# A nanobody against a Geodermatophilus anti-anti-sigma factor

How does a binder grip the end of a helix whose small, nonpolar side chains offer little to hold, with charges of both signs nearby? That is the problem posed by this site on an anti-anti-sigma factor from Geodermatophilus. All structures and effects on binding described here are computational predictions, not measurements.

Target sequence: MTAHPEDVRPLPGSMTVRDEGDGPVLCLRGEVDTEVATRFKQRQGRTPLLVDAIDAAGVSFLSSTALSILARCVEAAFAVGRRPVLRASSPIVERMLQLSGLQDDFDRPPGTSGRSEPPN

Starting nanobody (VHH): DVQLVESGGGLVHPGGSLRLSCAASGRTSDIRIMGWFRQAPGKDREFVAAIVLSGGITYYADSVQGRFTISRDNDKNSVYLQMNSLKPEDTAVYYCAAVALHTRSSPKRRYAYWGRGTQVTVSS

Here is the predicted structure of the unmutated complex.
């Protein structure tokens, strides 16, 4: 596997649910492509995807399949009278949420990711 | 717009059963989720159960899981809450509510339509 620097592959991606502390958190990292998202859907099965938060700070690519999973999180939260919480995000995730019309469906805790926080 | 009317509340002894009904009328084709909430005196309104109409997926609060069942009829204009093994802590006003996915008045998705509520009292 010898390659020129310009042939460096992107880091692998993951999509997992972690039950740490206060409940389940959906964690996305790296290149969440169609294959990563499809494997997650297969593991999840028909179980409703109700999570306490979504952590997507480390995401460099987000497939449309992964977006559909986030839309399922929105539906589950709304069904129980909540809004889904996007605890951490990345510029790519925010752009994809905006393009798909989902950006206003998430609550974001104070101290939004991305650029520096404004002063008080 | 959408109107929701609850019925079936009443007084019942602990361990008993009640069936609540919610009839929807008006622009019902826009409804995507129907649910039940309850509010006991001096407490915040809390989620009880919901059904997503397109696929029939159901959700329940932990406190009612296994005792309550939400369902809908074939015409999709009514939902029901079968409440079994009732406890005094289930005493509350029960509200039917609905989420409409697309409205001309607001892009925000939330439970925007509410019934006036029906009283359920569980008492010896």
């Amino acid at each position: 596997m010898t390659a020129h620097p310009e042939d460096v592959r992107p880091l692998p991606g993951s999509m997992t649910v972690r039950d740490e502390g206060d409940g389940p958190v959906l964690c996305l990292r790296g290149e969440v492509d169609t294959e990563v998202a499809t494997r997650f859907k297969q593991r999840q099965g028909r179980t409703p995807l109700l999570v306490d938060a979504i952590d997507a700070a480390g995401v460099s690519f987000l497939s449309s399949t992964a977006l559909s999973i986030l839309a399922r999180c929105v539906e589950a939260a709304f069904a129980v009278g909540r809004r889904p919480v996007l605890r951490a995000s990345s510029p790519i995730v925010e752009r994809m949420l905006q393009l798909s019309g989902l950006q206003d469906d998430f609550d974001r805790p104070p101290g939004t990711s991305g650029r520096s926080e404004p002063p008080n | 717009d959408v109107q929701l009317v609850e019925s079936g509340g009443g007084l019942v002894h602990p361990g008993g059963s009640l069936r609540l009904s919610c009839a929807a009328s008006g622009r019902t084709s826009d409804i995507r989720i129907m649910g039940w909430f309850r509010q006991a005196p001096g407490k915040d309104r809390e989620f009880v159960a919901a059904i997503v109409l397109s696929g029939g997926i159901t959700y329940y609060a932990d406190s009612v899981q296994g005792r309550f069942t939400i369902s809908r009829d074939n015409d999709k204009n009514s939902v029901y809450l079968q409440m079994n093994s009732l406890k005094p802590e289930d005493t509350a006003v029960y509200y039917c509510a609905a989420v409409a996915l697309h409205t001309r008045s607001s892009p925000k998705r939330r439970y925007a339509y509410w019934g006036r509520g029906t009283q359920v009292t569980v008492s010896s």

Residues are numbered sequentially along each chain, not by an antibody scheme. Every substitution is in the nanobody, and each mutant is built from and compared with the template, the best design so far.

## I33L

Does I33L compromise recognition of the target?

Result: Yes, predicted recognition suffers badly. Ile33 in CDR1 rests against target Ala79, and with leucine no reliable binding arrangement emerges. The two side chains are equally large and both hydrophobic, so isoleucine's branching near the backbone probably matters.

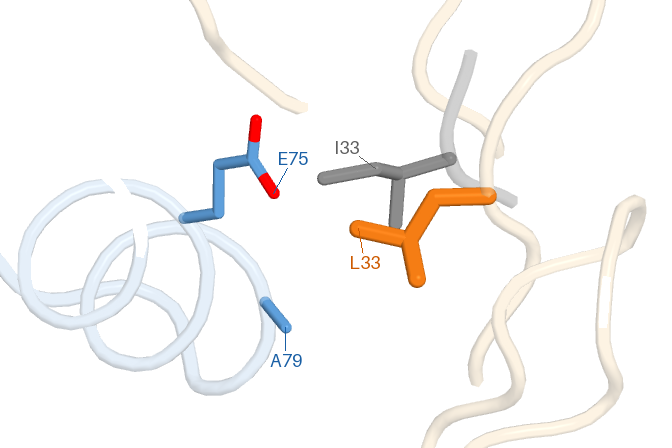
I33L beside target Glu75 and Ala79, with the old side chain gray, the new one orange and target residues blue. Here and below, any dashes link polar atoms that lie close in one sampled model; some don't hold up in repeat predictions, and the text doesn't count them.

## R32Y

Is the R32Y mutant an improvement or a regression?

Result: An improvement in predicted binding. Arg32 in CDR1 has no lasting target contact, and tyrosine only grazes target Phe78. Elsewhere, however, framework Phe47 reaches target Ala79, while in CDR3 Lys108 leans on target Arg83 and the Arg109 backbone hydrogen-bonds to it. The ring may help the whole nanobody settle. This mutant becomes the template.

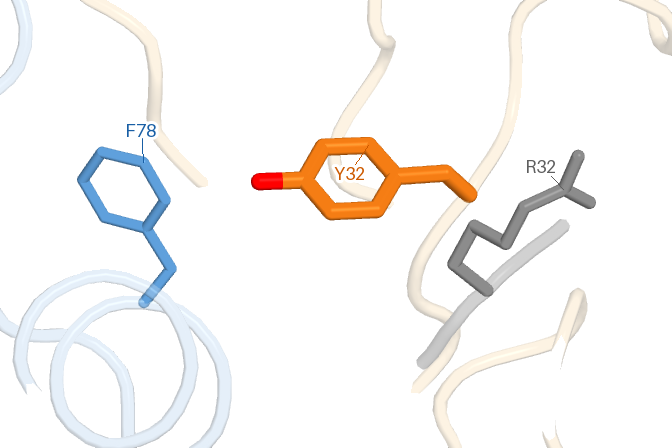
R32Y beside target Phe78.

## Y32P and I57T

True or false: Y32P with I57T weakens predicted binding.

Result: True, and greatly. Tyr32 and CDR2's Ile57 lightly touch target Phe78 and Glu75, respectively, and the mutant cannot be placed with confidence. Such faint contacts hardly explain the loss; proline may distort CDR1, but neither substitution is tested alone.

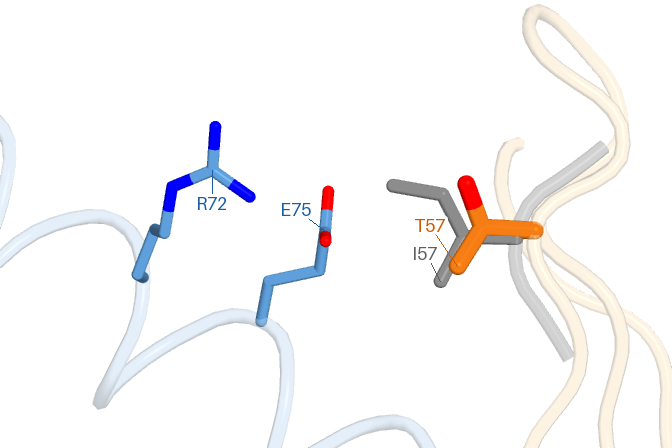
I57T near target Arg72 and Glu75, overlaid on the template's pose.

## G55S and A100L

Suppose G55S and A100L are introduced. What happens to binding?

Result: It is predicted to improve. Neither position 55 in CDR2 nor 100 in CDR3 holds a target contact before or after, so contacts do not explain the gain. One or both may steady a loop. Both join the template.

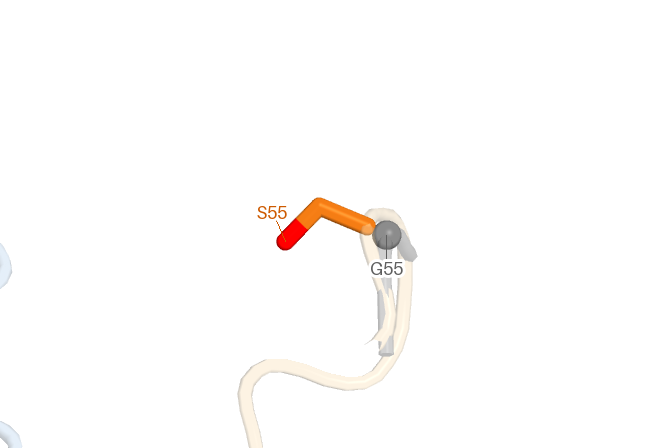
G55S, with no target residue close enough to draw.

## Y59S and Y111F

Do Y59S and Y111F compromise recognition?

Result: Yes, severely, with no dependable complex predicted. Tyr59 in CDR2 covers target Pro48, Ala76, Ala79 and Val80. Tyr111 in CDR3 lies against target Ala79 and Gly81 and hydrogen-bonds to the Ala79 backbone. Serine removes one ring and phenylalanine removes the other's hydroxyl; either could be responsible.

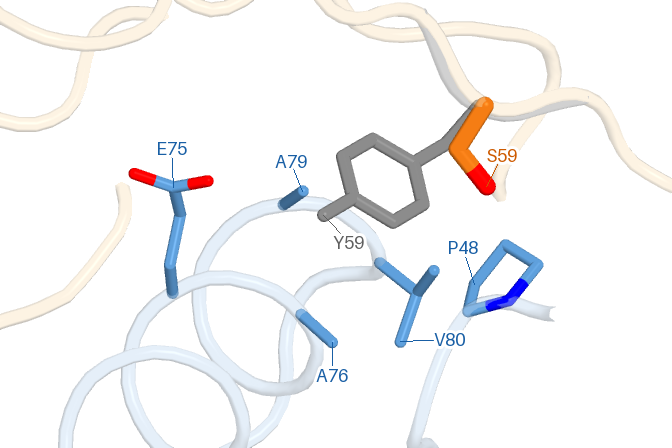
Y59S near target Pro48, Ala76, Ala79 and Val80, overlaid on the template's pose.

## K108R

Does K108R mark an advance or a setback?

Result: Neither; predicted binding is on par. Like lysine, arginine forms a salt bridge with target Asp107 and lies against the similarly charged target Arg83. Either long, positive side chain seems to serve. The template keeps Lys108.

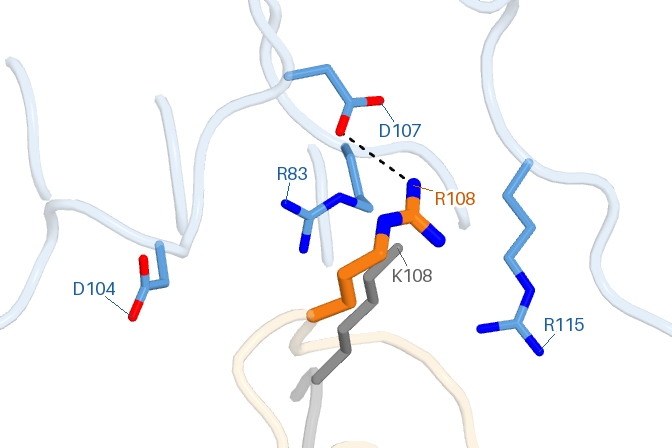
K108R near target Arg83, Asp104 and Asp107.

## Y111H

True or false: Y111H is expected to make a weaker binder.

Result: True, much weaker, with no trustworthy pose. Histidine is aromatic and can donate a hydrogen bond, but it is shorter and more polar than tyrosine. It probably cannot both cover target Ala79 and Gly81 and reach the Ala79 backbone.

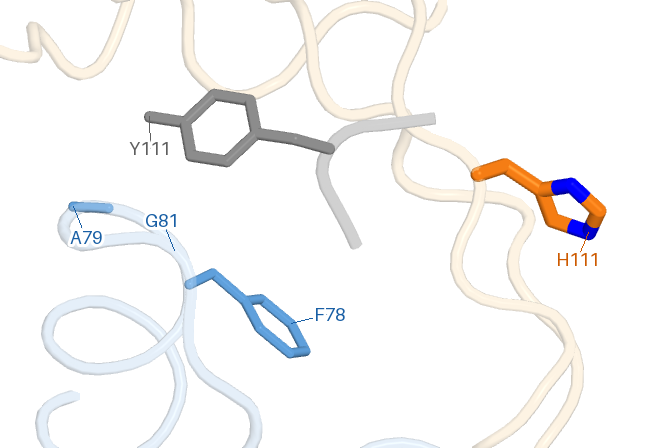
Y111H near target Phe78, Ala79 and Gly81, overlaid on the template's pose.

## Y32R and R109Y

Suppose Y32R and R109Y are combined. How does binding respond?

Result: It is predicted to weaken sharply. In the current template, Tyr32 touches and hydrogen-bonds to target Glu75; arginine forms a salt bridge there instead. Tyr109 keeps Arg109's contact with target Phe78 and adds Val74, but loses the salt bridge to target Asp105 and the backbone hydrogen bond to Arg83. Binder Phe47 also leaves target Ala79. The new contacts apparently cannot repay these losses, though the blame cannot be divided.

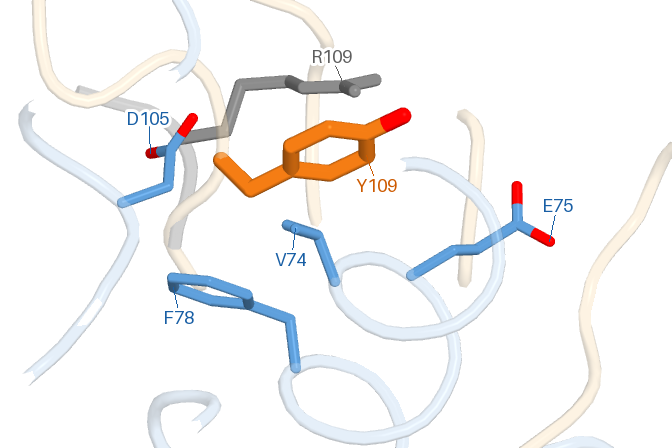
R109Y near target Val74, Phe78 and Asp105, with the template overlaid on the mutant's pose.

## K108R and Y111R

Do K108R and Y111R compromise recognition?

Result: Yes, heavily, and the predicted placement becomes unreliable. K108R alone preserves its contacts and is neutral, which points to Y111R. A flexible, charged chain is probably a poor replacement for a flat ring over target Ala79 and Gly81.

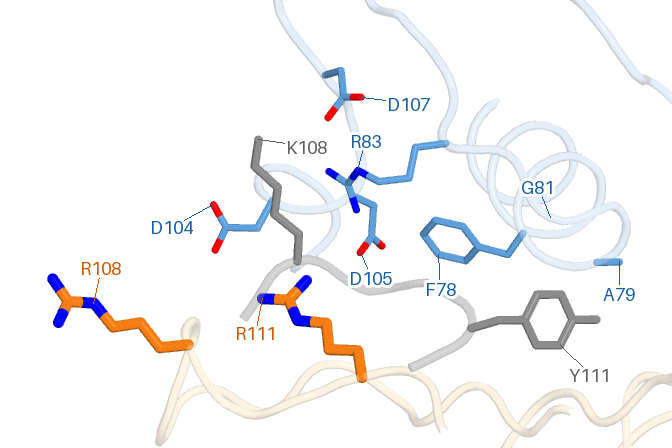
K108R and Y111R near target Ala79, Gly81, Arg83 and Asp107, overlaid on the template's pose.

## Y59R and V99A

Is the mutant with Y59R and V99A an improvement or a regression?

Result: A large predicted regression, with no convincing complex. Arginine brings charge to the nonpolar target patch under Tyr59, while alanine shortens CDR3's Val99, which only brushes target Phe78. Tyr59 has more to lose, making it the likelier cause.

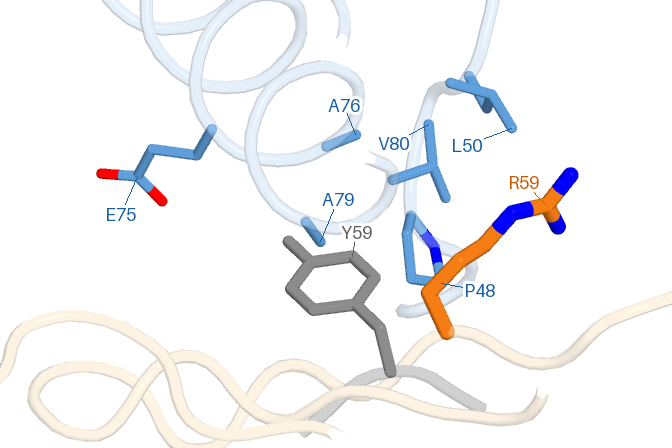
Y59R near target Pro48, Ala76, Ala79 and Val80.

## I57F and Y111L

True or false: I57F with Y111L lowers predicted affinity.

Result: True, by a wide margin, and the docking is uncertain. Leucine cannot make Tyr111's side-chain hydrogen bond to target Ala79. Phenylalanine also adds bulk where Ile57 skims target Glu75, so both may contribute.

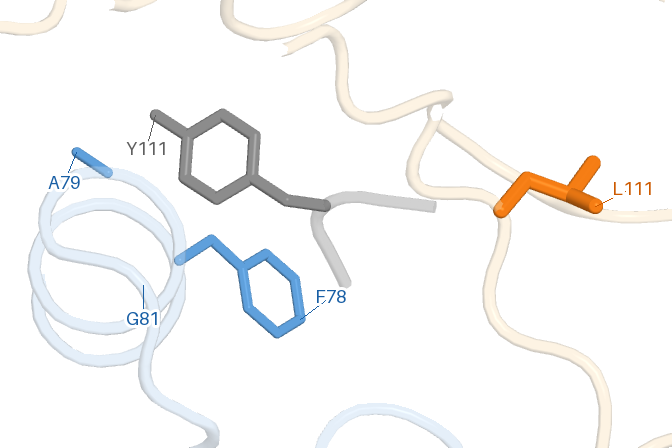
Y111L near target Phe78, Ala79 and Gly81, overlaid on the template's pose.

## R109Q and Y111L

Suppose R109Q accompanies Y111L. What becomes of binding?

Result: It is expected to fall steeply, with no secure placement. Glutamine lacks the charge that pairs with target Asp105, and leucine lacks the hydroxyl suited to the target's Ala79 backbone. CDR3 probably loses two polar anchors at once.

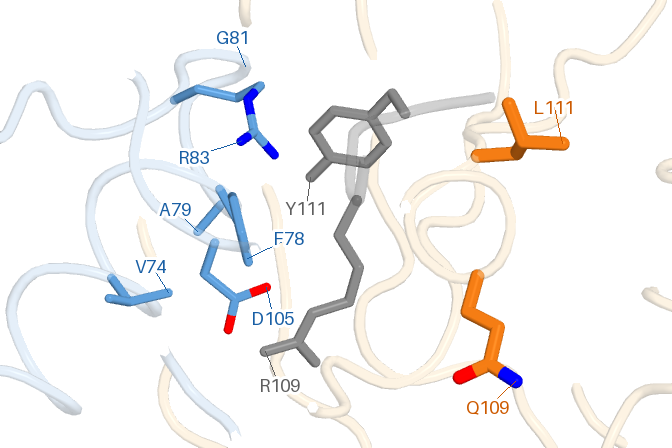
R109Q and Y111L near target Phe78, Ala79, Gly81 and Asp105, overlaid on the template's pose.

## V52E and Y59V

Do V52E and Y59V compromise recognition?

Result: Yes, predicted recognition drops drastically and the pose is in doubt. Val52 in CDR2 sits against target Glu75, so glutamate there risks repulsion. Valine at 59 stays hydrophobic but is probably too small to span target Pro48 and the helix. Their effects cannot be separated.

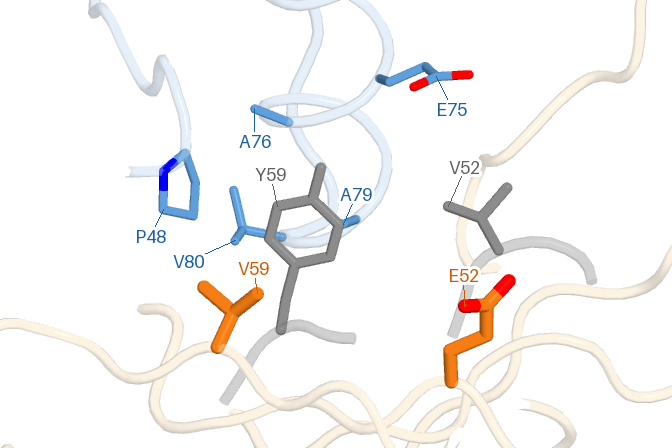
V52E and Y59V near target Pro48, Glu75, Ala79 and Val80.

## R109Q

On its own, is R109Q an improvement or a regression?

Result: A major regression in modelled binding. Arg109 engages target Phe78, Arg83 and Asp105, whereas glutamine holds no stable contact. The nanobody shifts, separating its Phe47 from target Ala79 and its Lys108 from target Arg83. Arginine's reach and charge appear to fix the orientation of the whole binder.

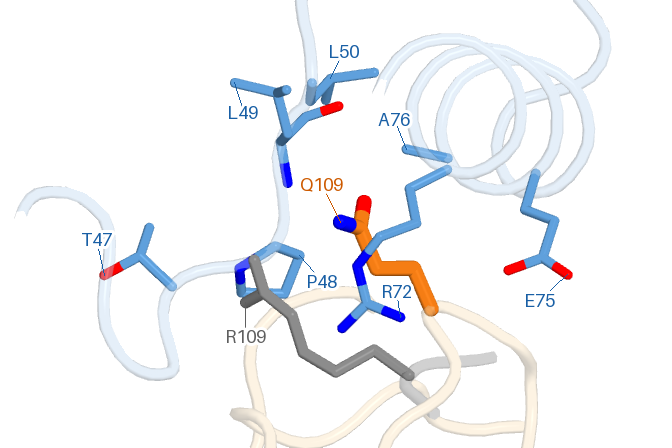
R109Q near target Pro48, Arg72, Glu75 and Ala76, with the template overlaid on the mutant's pose.

## I33T and Y59W

True or false: I33T with Y59W is predicted to loosen binding.

Result: True, substantially, and no clear binding mode remains. Threonine keeps Ile33's branching but offers less nonpolar surface to target Phe78 and Ala79, both of which Ile33 now contacts. Tryptophan stays aromatic but may crowd Tyr59's patch. Either could account for the decline.

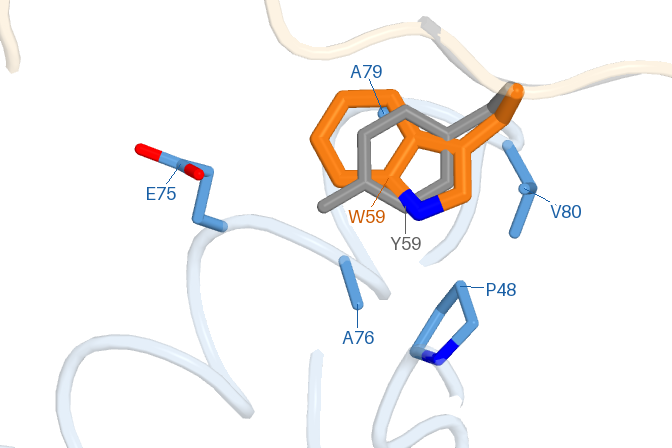
Y59W near target Pro48, Ala76, Ala79 and Val80, overlaid on the template's pose.

## D30S and P107S

Suppose D30S and P107S are made together. What happens to binding?

Result: The prediction is that it strengthens. Binder positions 30 in CDR1 and 107 in CDR3 have no persistent target contact in either form, leaving the gain unexplained. Removing a negative charge or freeing the backbone beside Lys108 and Arg109 might help. Both are carried into the template.

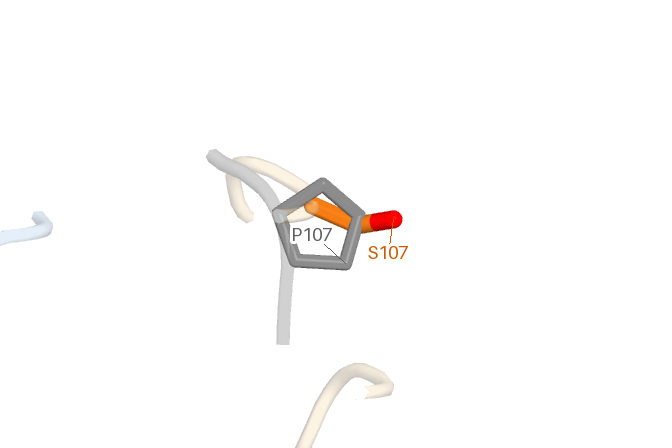
P107S, with no target residue within drawing range.

## Y59A and R109I

Do Y59A and R109I compromise recognition?

Result: Yes, the predicted loss is large and the complex poorly defined. Alanine strips away the ring covering target Pro48, Ala76, Ala79 and Val80, and isoleucine cannot form a salt bridge with target Asp105. Both sides of the interface probably suffer.

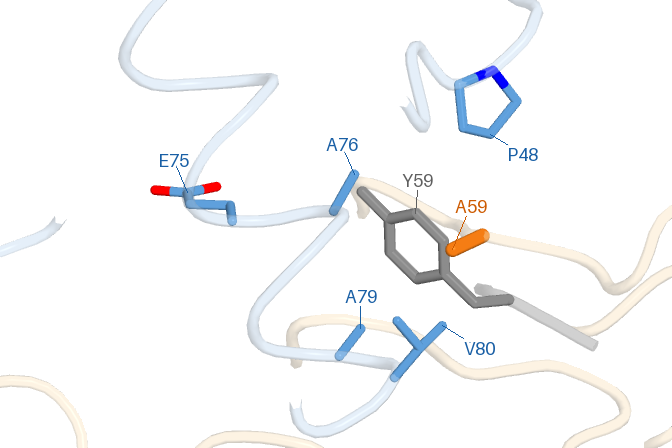
Y59A near target Pro48, Ala76, Ala79 and Val80.

## A50I and R110Y

Is the mutant with A50I and R110Y a step forward or back?

Result: A long step back in predicted binding, with no credible pose. Ala50 in CDR2 meets target Ala79, where isoleucine may not fit. Tyrosine removes the positive charge of CDR3's Arg110 from beside target Arg83, which might seem helpful, but its own effect is unknown.

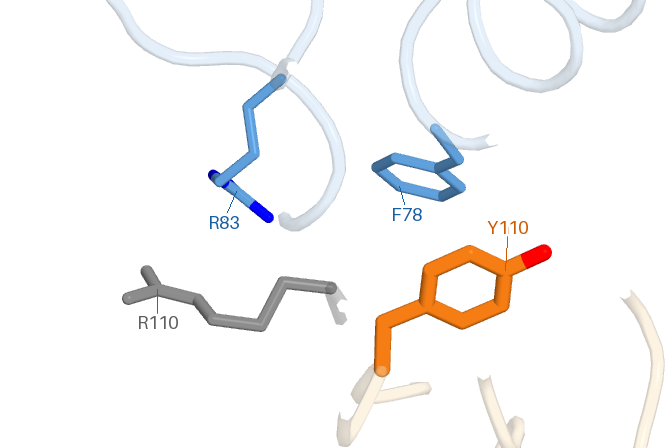
R110Y near target Phe78 and Arg83, overlaid on the template's pose.

## What this target wants

The best design carries D30S, R32Y, G55S, A100L and P107S. It has a confidently modelled interface and is predicted to bind far better than the starting nanobody.

Final sequence: DVQLVESGGGLVHPGGSLRLSCAASGRTSSIYIMGWFRQAPGKDREFVAAIVLSSGITYYADSVQGRFTISRDNDKNSVYLQMNSLKPEDTAVYYCAAVLLHTRSSSKRRYAYWGRGTQVTVSS

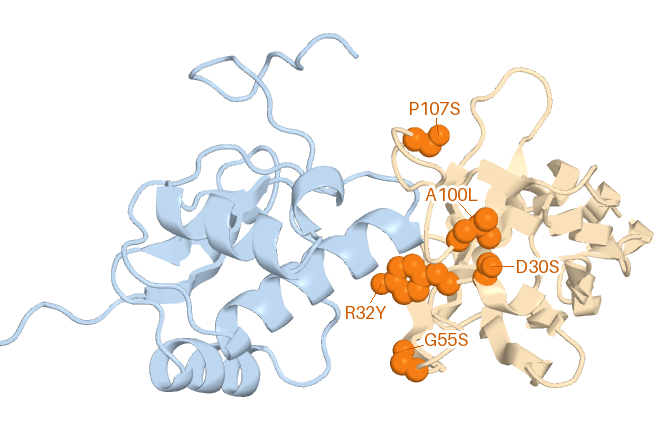
The final complex, with the target pale blue, the nanobody pale orange and side chains that differ from the start as orange spheres.

The predictions favor a close, mostly nonpolar fit around target Ala79, formed by binder Ile33, Phe47, Ala50, Tyr59 and Tyr111, with Phe37 against target Gly81. Single substitutions support isoleucine at 33, tyrosine at 111 for its ring and backbone hydrogen bond, and arginine at 109 to pair with target Asp105. Tyrosine at 59 and a small residue at 50 also look preferred, although both are changed only alongside other positions.

At the rim, the predictions favor Tyr32 and Val52 against target Glu75, and accept lysine or arginine at 108 opposite target Asp107. They argue against reshaping or charging the side chains around target Ala79, even by a swap as mild as I33L, and against neutralizing position 109. The modelled gains come from leaving that core intact and changing loop positions that initially have no firm contact with the target.